The target is the sulfate transporter/antisigma-factor antagonist STAS.

Target sequence: MLTVHRTRHHNGGAELTAYREAYTGGEWQLYVAGEFDEATTGPLADVLDDACRQRAWRIVIDCSAVTFADVAFLRALLTPHAHDIQVVLASPSTAVRRLLQATGTVNRFPVTRRAWSTPTR

Starting nanobody, numbered sequentially along the chain: QVQLQESGGGLVQPGGSLRLSCAASGFTSDIVPMYWVRQAPGEGREWVSVIILNTGRTYYADSVKGRFTIARDNVKNTLYLLMDSLKSDDTAVYYCAAETLDTEWNELDPHWGQGTQVTVSS

Computed backbone of the complex, before any changes:
Amino acid sequence: MLTVHRTRHHNGGAELTAYREAYTGGEWQLYVAGEFDEATTGPLADVLDDACRQRAWRIVIDCSAVTFADVAFLRALLTPHAHDIQVVLASPSTAVRRLLQATGTVNRFPVTRRAWSTPTR
Amino acid sequence: QVQLQESGGGLVQPGGSLRLSCAASGFTSDIVPMYWVRQAPGEGREWVSVIILNTGRTYYADSVKGRFTIARDNVKNTLYLLMDSLKSDDTAVYYCAAETLDTEWNELDPHWGQGTQVTVSS
């Protein structure tokens, strides 16, 4: 059975939708859009903390609609690494790719061409 | 270059056990999650279990937790699925899968074996 737990947040030009699919065994899938900076990244950081507390094995973040991202965004993405949880970026936008290149963190975040990376039904 | 070959499937009675093997070759990836997926007749694919190679952490679908064990033999580069207390609804084709990292693009590429049939029938 597919079970989807959806949460949606808007915060100063940033949008976040999170899905937790029970049959995927603890993989979390997030869609993020808009502008992420110190003022707008809080909800994303909260969802990532929750994924860590619930022992997700992987977090996949569709970043295709991120139009601006600074070090606040990067800091949030790095938090799961302290818990040995893999963060995969699906279709990262130019803004996200530029941030990772500028900060030298490209190799910290594997990329997938698909919005969802699991081979599920 | 990358190849996954499953073996160990067969016909077993309910309550029985099987060990599936997945021989892996040609992997050069730094980060390689490996996992088992199954597909019952007329249904979509269902993930079963995953091992994260760099940490050794393992995860299981709720439907198999406590009955199945994923394990890796580092010497033989072989992934196993030890299946105990088999039930009729465990009947499926079991696929081994792995993801490799394409260093040119830092991109995850999925790889799949051909599958091995497990049939649990009295």

All structures and binding outcomes here are computed predictions, and none has been measured.

## Mutant 1: P33N+I52R

In the starting binder, our first baseline, P33 in CDR1 grazes target R58, and I52 in CDR2 rests against target W57. P33N+I52R is predicted to strengthen binding and becomes the baseline.

Both new residues contact target W57. N33 also hydrogen-bonds to target Q86, and R52 to the backbone of target D84. Adding polar bonds while keeping the tryptophan covered probably helps, though neither mutation can be credited alone.

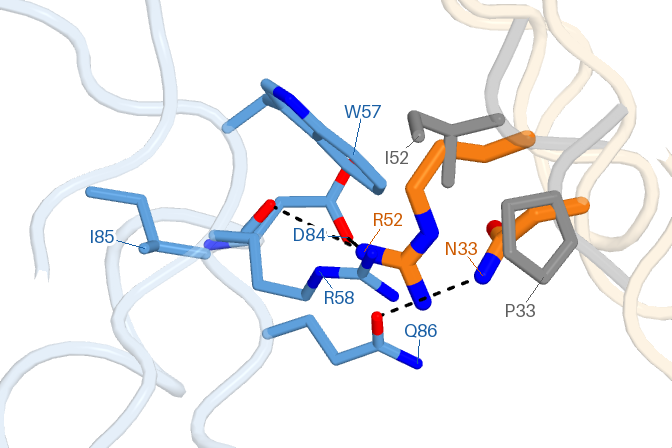
P33N+I52R, with old side chains in gray, new ones in orange, and target residues including W57, D84 and Q86 in blue. In every panel, a dashed line is a polar contact in that particular model; the text follows the consensus of the predictions, so the two can differ.

## Mutant 2: N33G+E99F

Binder N33 touches target W57 and Q86, while E99 in CDR3 forms a salt bridge with target R58. The N33G+E99F variant is predicted to bind much less strongly, so the baseline stays.

The binder can no longer be placed reliably. Glycine has no side chain to bond with and phenylalanine no charge to pair with arginine, so two polar anchors are presumably lost.

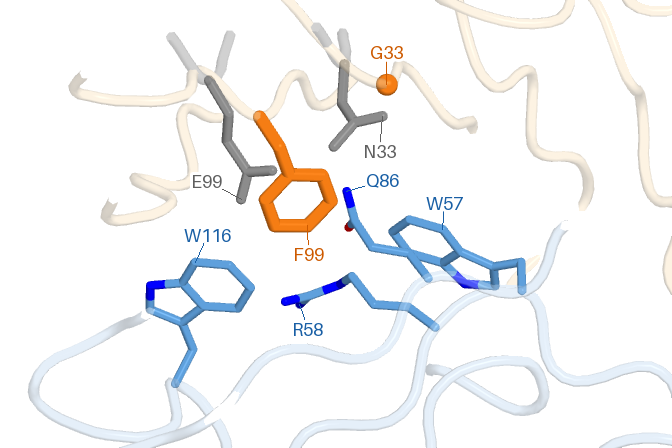
N33G+E99F with target W57, R58 and Q86.

## Mutant 3: W105N+E107I

In CDR3, W105 brushes target V111, while E107 lies against it and pairs with target R113. Predicted affinity after W105N+E107I stands about level with that of the baseline, which is kept.

The binder shifts. Its N105 takes over the hydrogen bonds that its N106 made to the backbone of target V106 and F109, and I107 meets target P110. Both new residues bond backbone to backbone with target V111. Gains and losses seem to cancel.

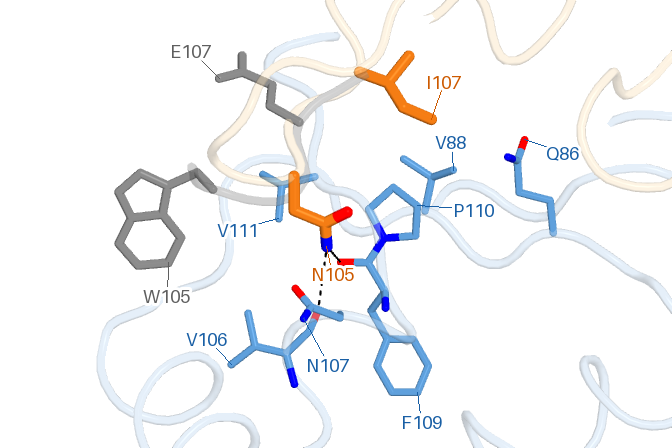
W105N+E107I with target V106, F109, P110 and V111.

## Mutant 4: N54D+W105T

N54 in CDR2 has no stable target contact, and binder W105 only skims target V111. N54D+W105T is expected to raise affinity, and both mutations are carried forward.

D54 still has no steady partner, T105 remains marginal, and binder N106 stops leaning on target N107. These contacts do not explain the gain.

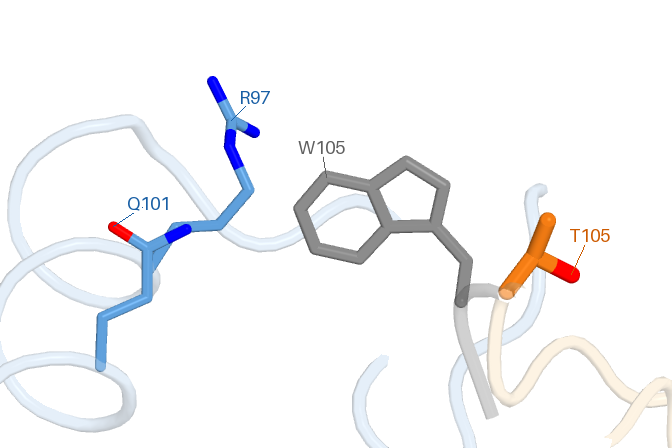
W105T with target R97 and Q101.

## Mutant 5: R57K+E107V

R57 in CDR2 lies against target D84 and pairs with its charge, while binder E107 contacts target V111 and R113. Placed in the baseline, R57K+E107V seems inconsequential for predicted binding and is not adopted.

K57 preserves both interactions with target D84. V107 loses the salt bridge to target R113 and hardly reaches V111, which suggests that this bridge contributes little.

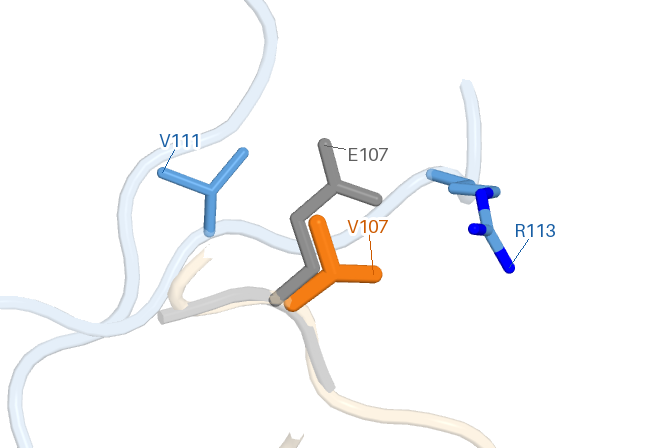
E107V with target V111 and R113.

## Mutant 6: T55N+R57K+E107V+P110L

Binder R57 and E107 pair with target D84 and R113, respectively. T55 in CDR2 grazes target D84, and the binder's P110 in CDR3 has no steady partner. The modelled interaction benefits from T55N+R57K+E107V+P110L, which becomes the baseline.

N55 hydrogen-bonds to target D84, K57 keeps its salt bridge, and L110 settles against target W116. Binder Y35 and R52 gain contact with target W57 and Q86, respectively. Since R57K+E107V was neutral, the gain probably comes from the new amide bond partner, the leucine against an aromatic ring, or both.

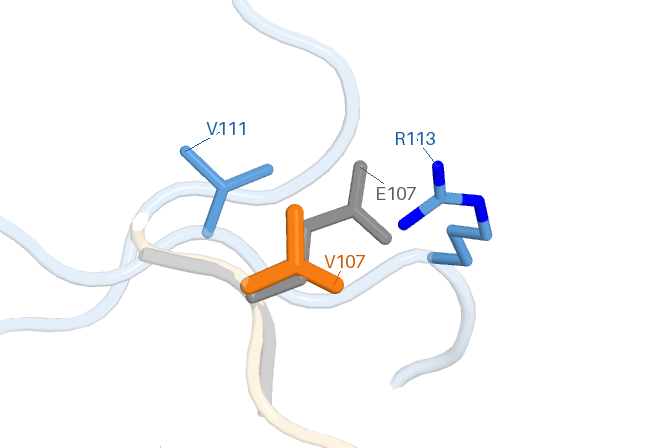
E107V beside target V111 and R113.

## Mutant 7: V50G+L108I

V50 in CDR2 touches target W57. L108 in CDR3 nestles against target V88 and P110, with its backbone bonded to that of target V111. V50G+L108I greatly weakens predicted binding and is dropped.

The binder shifts, G50 scarcely reaches target W57, and binder R52 leaves target Q86. I108 keeps leucine's contacts. Lost packing at position 50 is a plausible cause, but isoleucine's different branching may also matter.

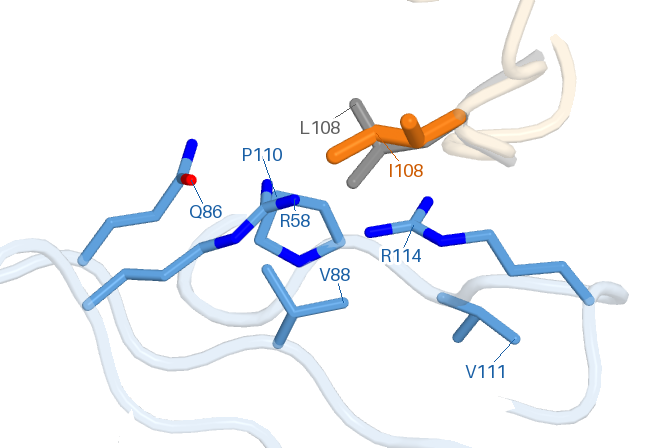
L108I with target V88, P110 and V111.

## Mutant 8: R52N+N55T+K57R+V107E

Binder R52, N55 and K57 converge on target D84, with R52 also lying against target W57 and Q86. Binder V107 brushes target V111. The R52N+N55T+K57R+V107E variant is predicted to bind far less strongly, and the baseline holds.

N52 and T55 make no stable contacts, and binder N33 loses its bond to target Q86. The salt bridges of the restored R57 and E107 apparently cannot make up for this thinner network.

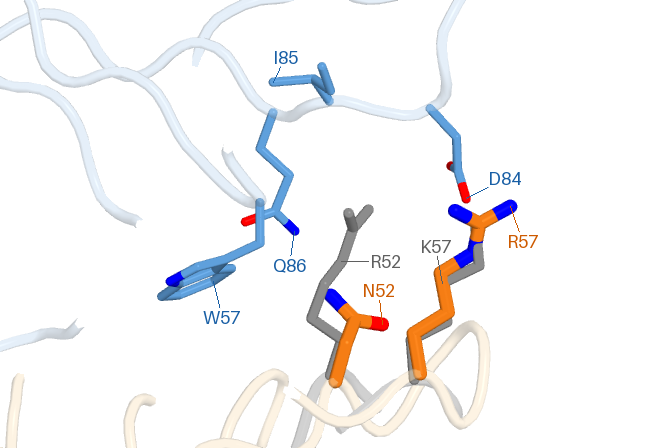
R52N+K57R with target W57, D84 and Q86.

## Mutant 9: D54I+L108H

Binder D54 now lightly touches target Q86, while L108 sits against target V88 and P110. Computed affinity after D54I+L108H falls far below that of the baseline, which stays.

No reliable binding arrangement emerges. A polar histidine ring probably suits the nonpolar patch poorly, although D54I may share the blame.

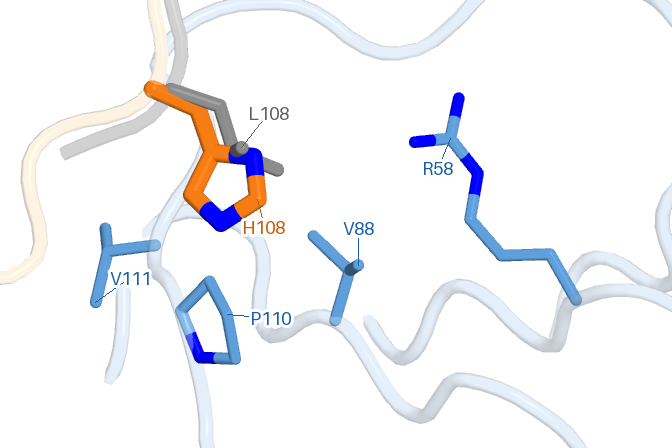
L108H laid onto the baseline's pose, with target V88, P110 and V111.

## Mutant 10: Y59F+N106S

Y59 in CDR2 rests on target W57, and binder N106 hydrogen-bonds to the backbone of target V106, F109 and V111. Y59F+N106S is expected to lower affinity and is set aside.

F59 still contacts the tryptophan. S106 keeps the bonds to target V106 and V111 but trades F109 for N107. Serine may be too short to bridge the backbone as asparagine does, though the missing tyrosine hydroxyl could also count.

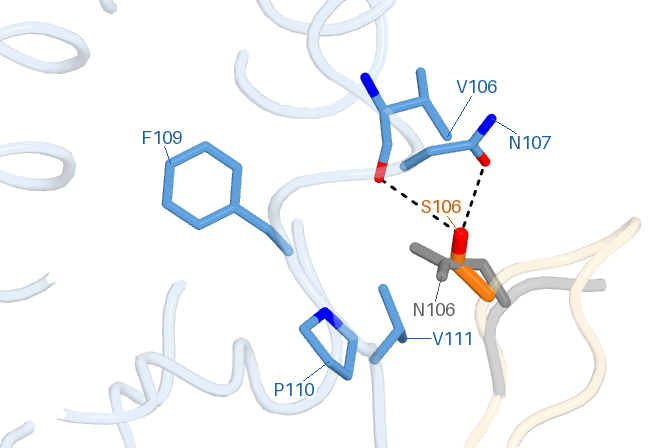
N106S with target V106, N107, F109 and V111.

## Mutant 11: S29F+D54K+N55T+V107E

S29 in CDR1 has no steady contact. Binder D54 and V107 graze target Q86 and V111, respectively, and N55 bonds to target D84. S29F+D54K+N55T+V107E appears unfavorable to predicted binding and is not kept.

F29, K54 and T55 find no stable partners, while E107 regains target R113. Binder N33 loses its bond to target Q86, and R52 its packing there. Looser contact around target D84 and Q86 likely outweighs the recovered salt bridge.

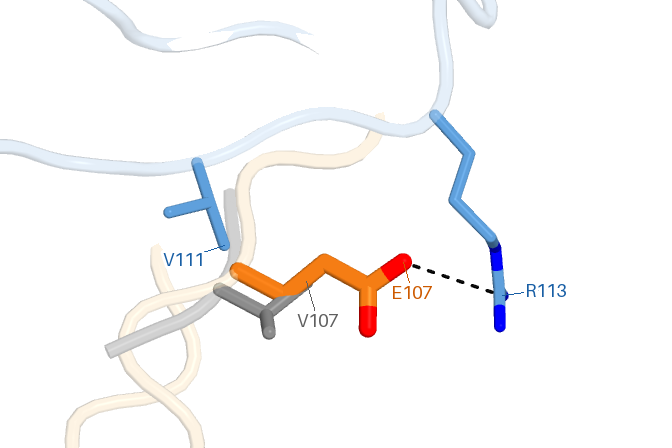
V107E with target V111 and R113.

## Mutant 12: R52N+N55T

Binder R52 spans target W57, D84 and Q86, and N55 bonds to the same aspartate. The modelled interaction suffers heavily with R52N+N55T, so the baseline is retained.

Both positions disengage, and binder N33 again loses its bond to target Q86. This pair is thus enough to produce a large loss like that of mutant 8. Mutant 11 carried N55T at a smaller cost, which points to arginine's reach and charge, although R52N is not tested alone.

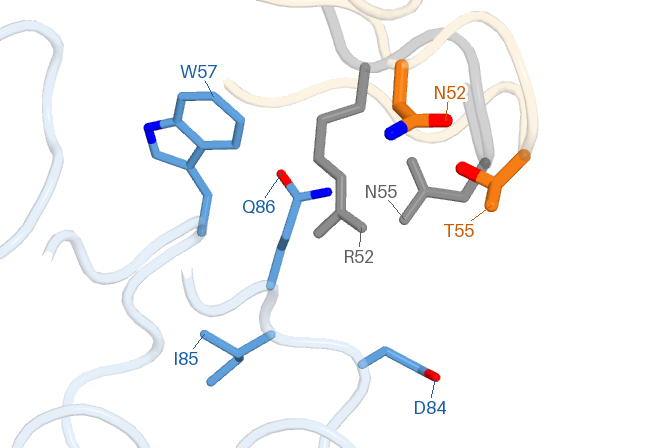
R52N+N55T with target W57, D84 and Q86.

## Mutant 13: N33F+E99Q

Binder N33 contacts target W57 and Q86, and E99 pairs with target R58. N33F+E99Q sharply weakens predicted binding and is discarded.

As with mutant 2, the binder has no dependable placement. Phenylalanine cannot supply asparagine's hydrogen bond, and glutamine has glutamate's shape without its charge. Either loss could be responsible.

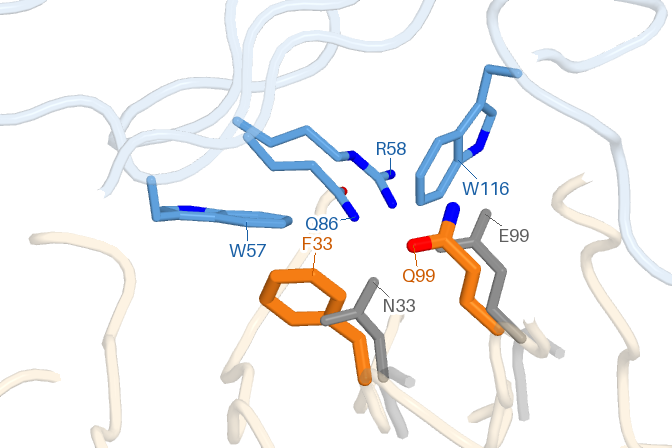
N33F+E99Q with target W57, R58 and Q86.

## Mutant 14: Y59R+L108N

Binder Y59 lies against target W57, and L108 against target V88 and P110. The Y59R+L108N variant is predicted to bind much more weakly, leaving the baseline in place.

The complex is too uncertain to assign contacts. Replacing an aromatic ring and a leucine with charged and polar groups plausibly undermines both hydrophobic patches.

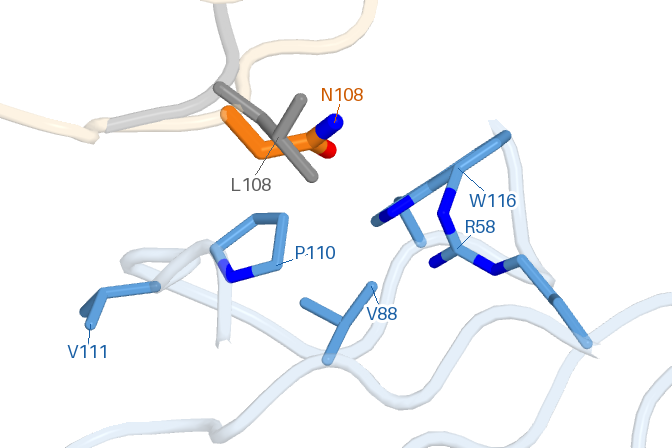
L108N with target V88, P110 and V111.

## Mutant 15: N106F+L108N

Binder N106 bonds to the backbone of target V106, F109 and V111, while L108 covers target V88 and P110. Predicted affinity after N106F+L108N stands far below that of the baseline, which is kept.

The binder shifts, though both positions retain their backbone bonds to target V111. F106 now leans on target N107, and N108 on target T112. The original side-chain contacts are gone, suggesting that backbone pairing alone is insufficient.

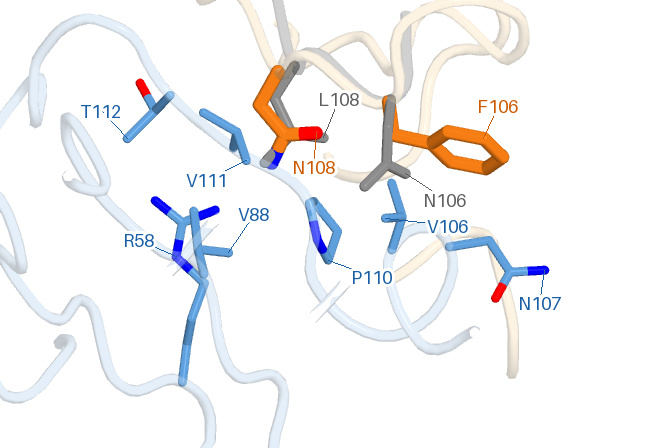
N106F+L108N with target V88, N107, V111 and T112.

## What the predictions favor

The best design is mutant 6, which carries P33N+I52R+N54D+T55N+R57K+W105T+E107V+P110L. It is predicted to bind far better than the start, with moderate confidence in its interface.

Final sequence: QVQLQESGGGLVQPGGSLRLSCAASGFTSDIVNMYWVRQAPGEGREWVSVIRLDNGKTYYADSVKGRFTIARDNVKNTLYLLMDSLKSDDTAVYYCAAETLDTETNVLDLHWGQGTQVTVSS

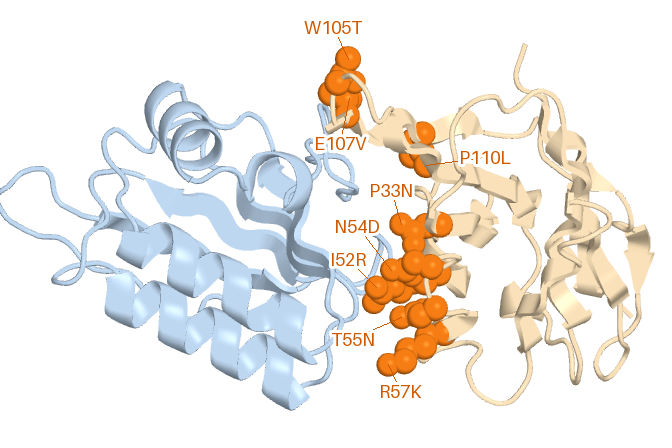
The final complex, with the target in pale blue, the binder in pale orange and side chains that differ from the start as orange spheres.

Because mutations come in groups, preferences at single positions are inferences. The predictions favor surrounding target W57 with binder N33, Y35, V50, R52 and Y59. Beside it, they favor a polar network: a long cation at binder position 52, an amide at 55 and lysine or arginine at 57 for target D84, an amide at 33 for target Q86, and an acid at 99 for target R58.

In CDR3, they favor asparagine at 106 to bridge the target backbone, leucine at 108 against target V88 and P110, and possibly leucine at 110 against target W116. Framework E46 and W47 contact the target loop around Y23 but are untested.

Binder positions 105 and 107 appear tolerant, and the salt bridge from 107 to target R113 dispensable. The changes to avoid are those that strip packing from target W57, thin the network around target D84 and Q86, replace binder N33 and E99 together, or put a polar side chain at binder position 108.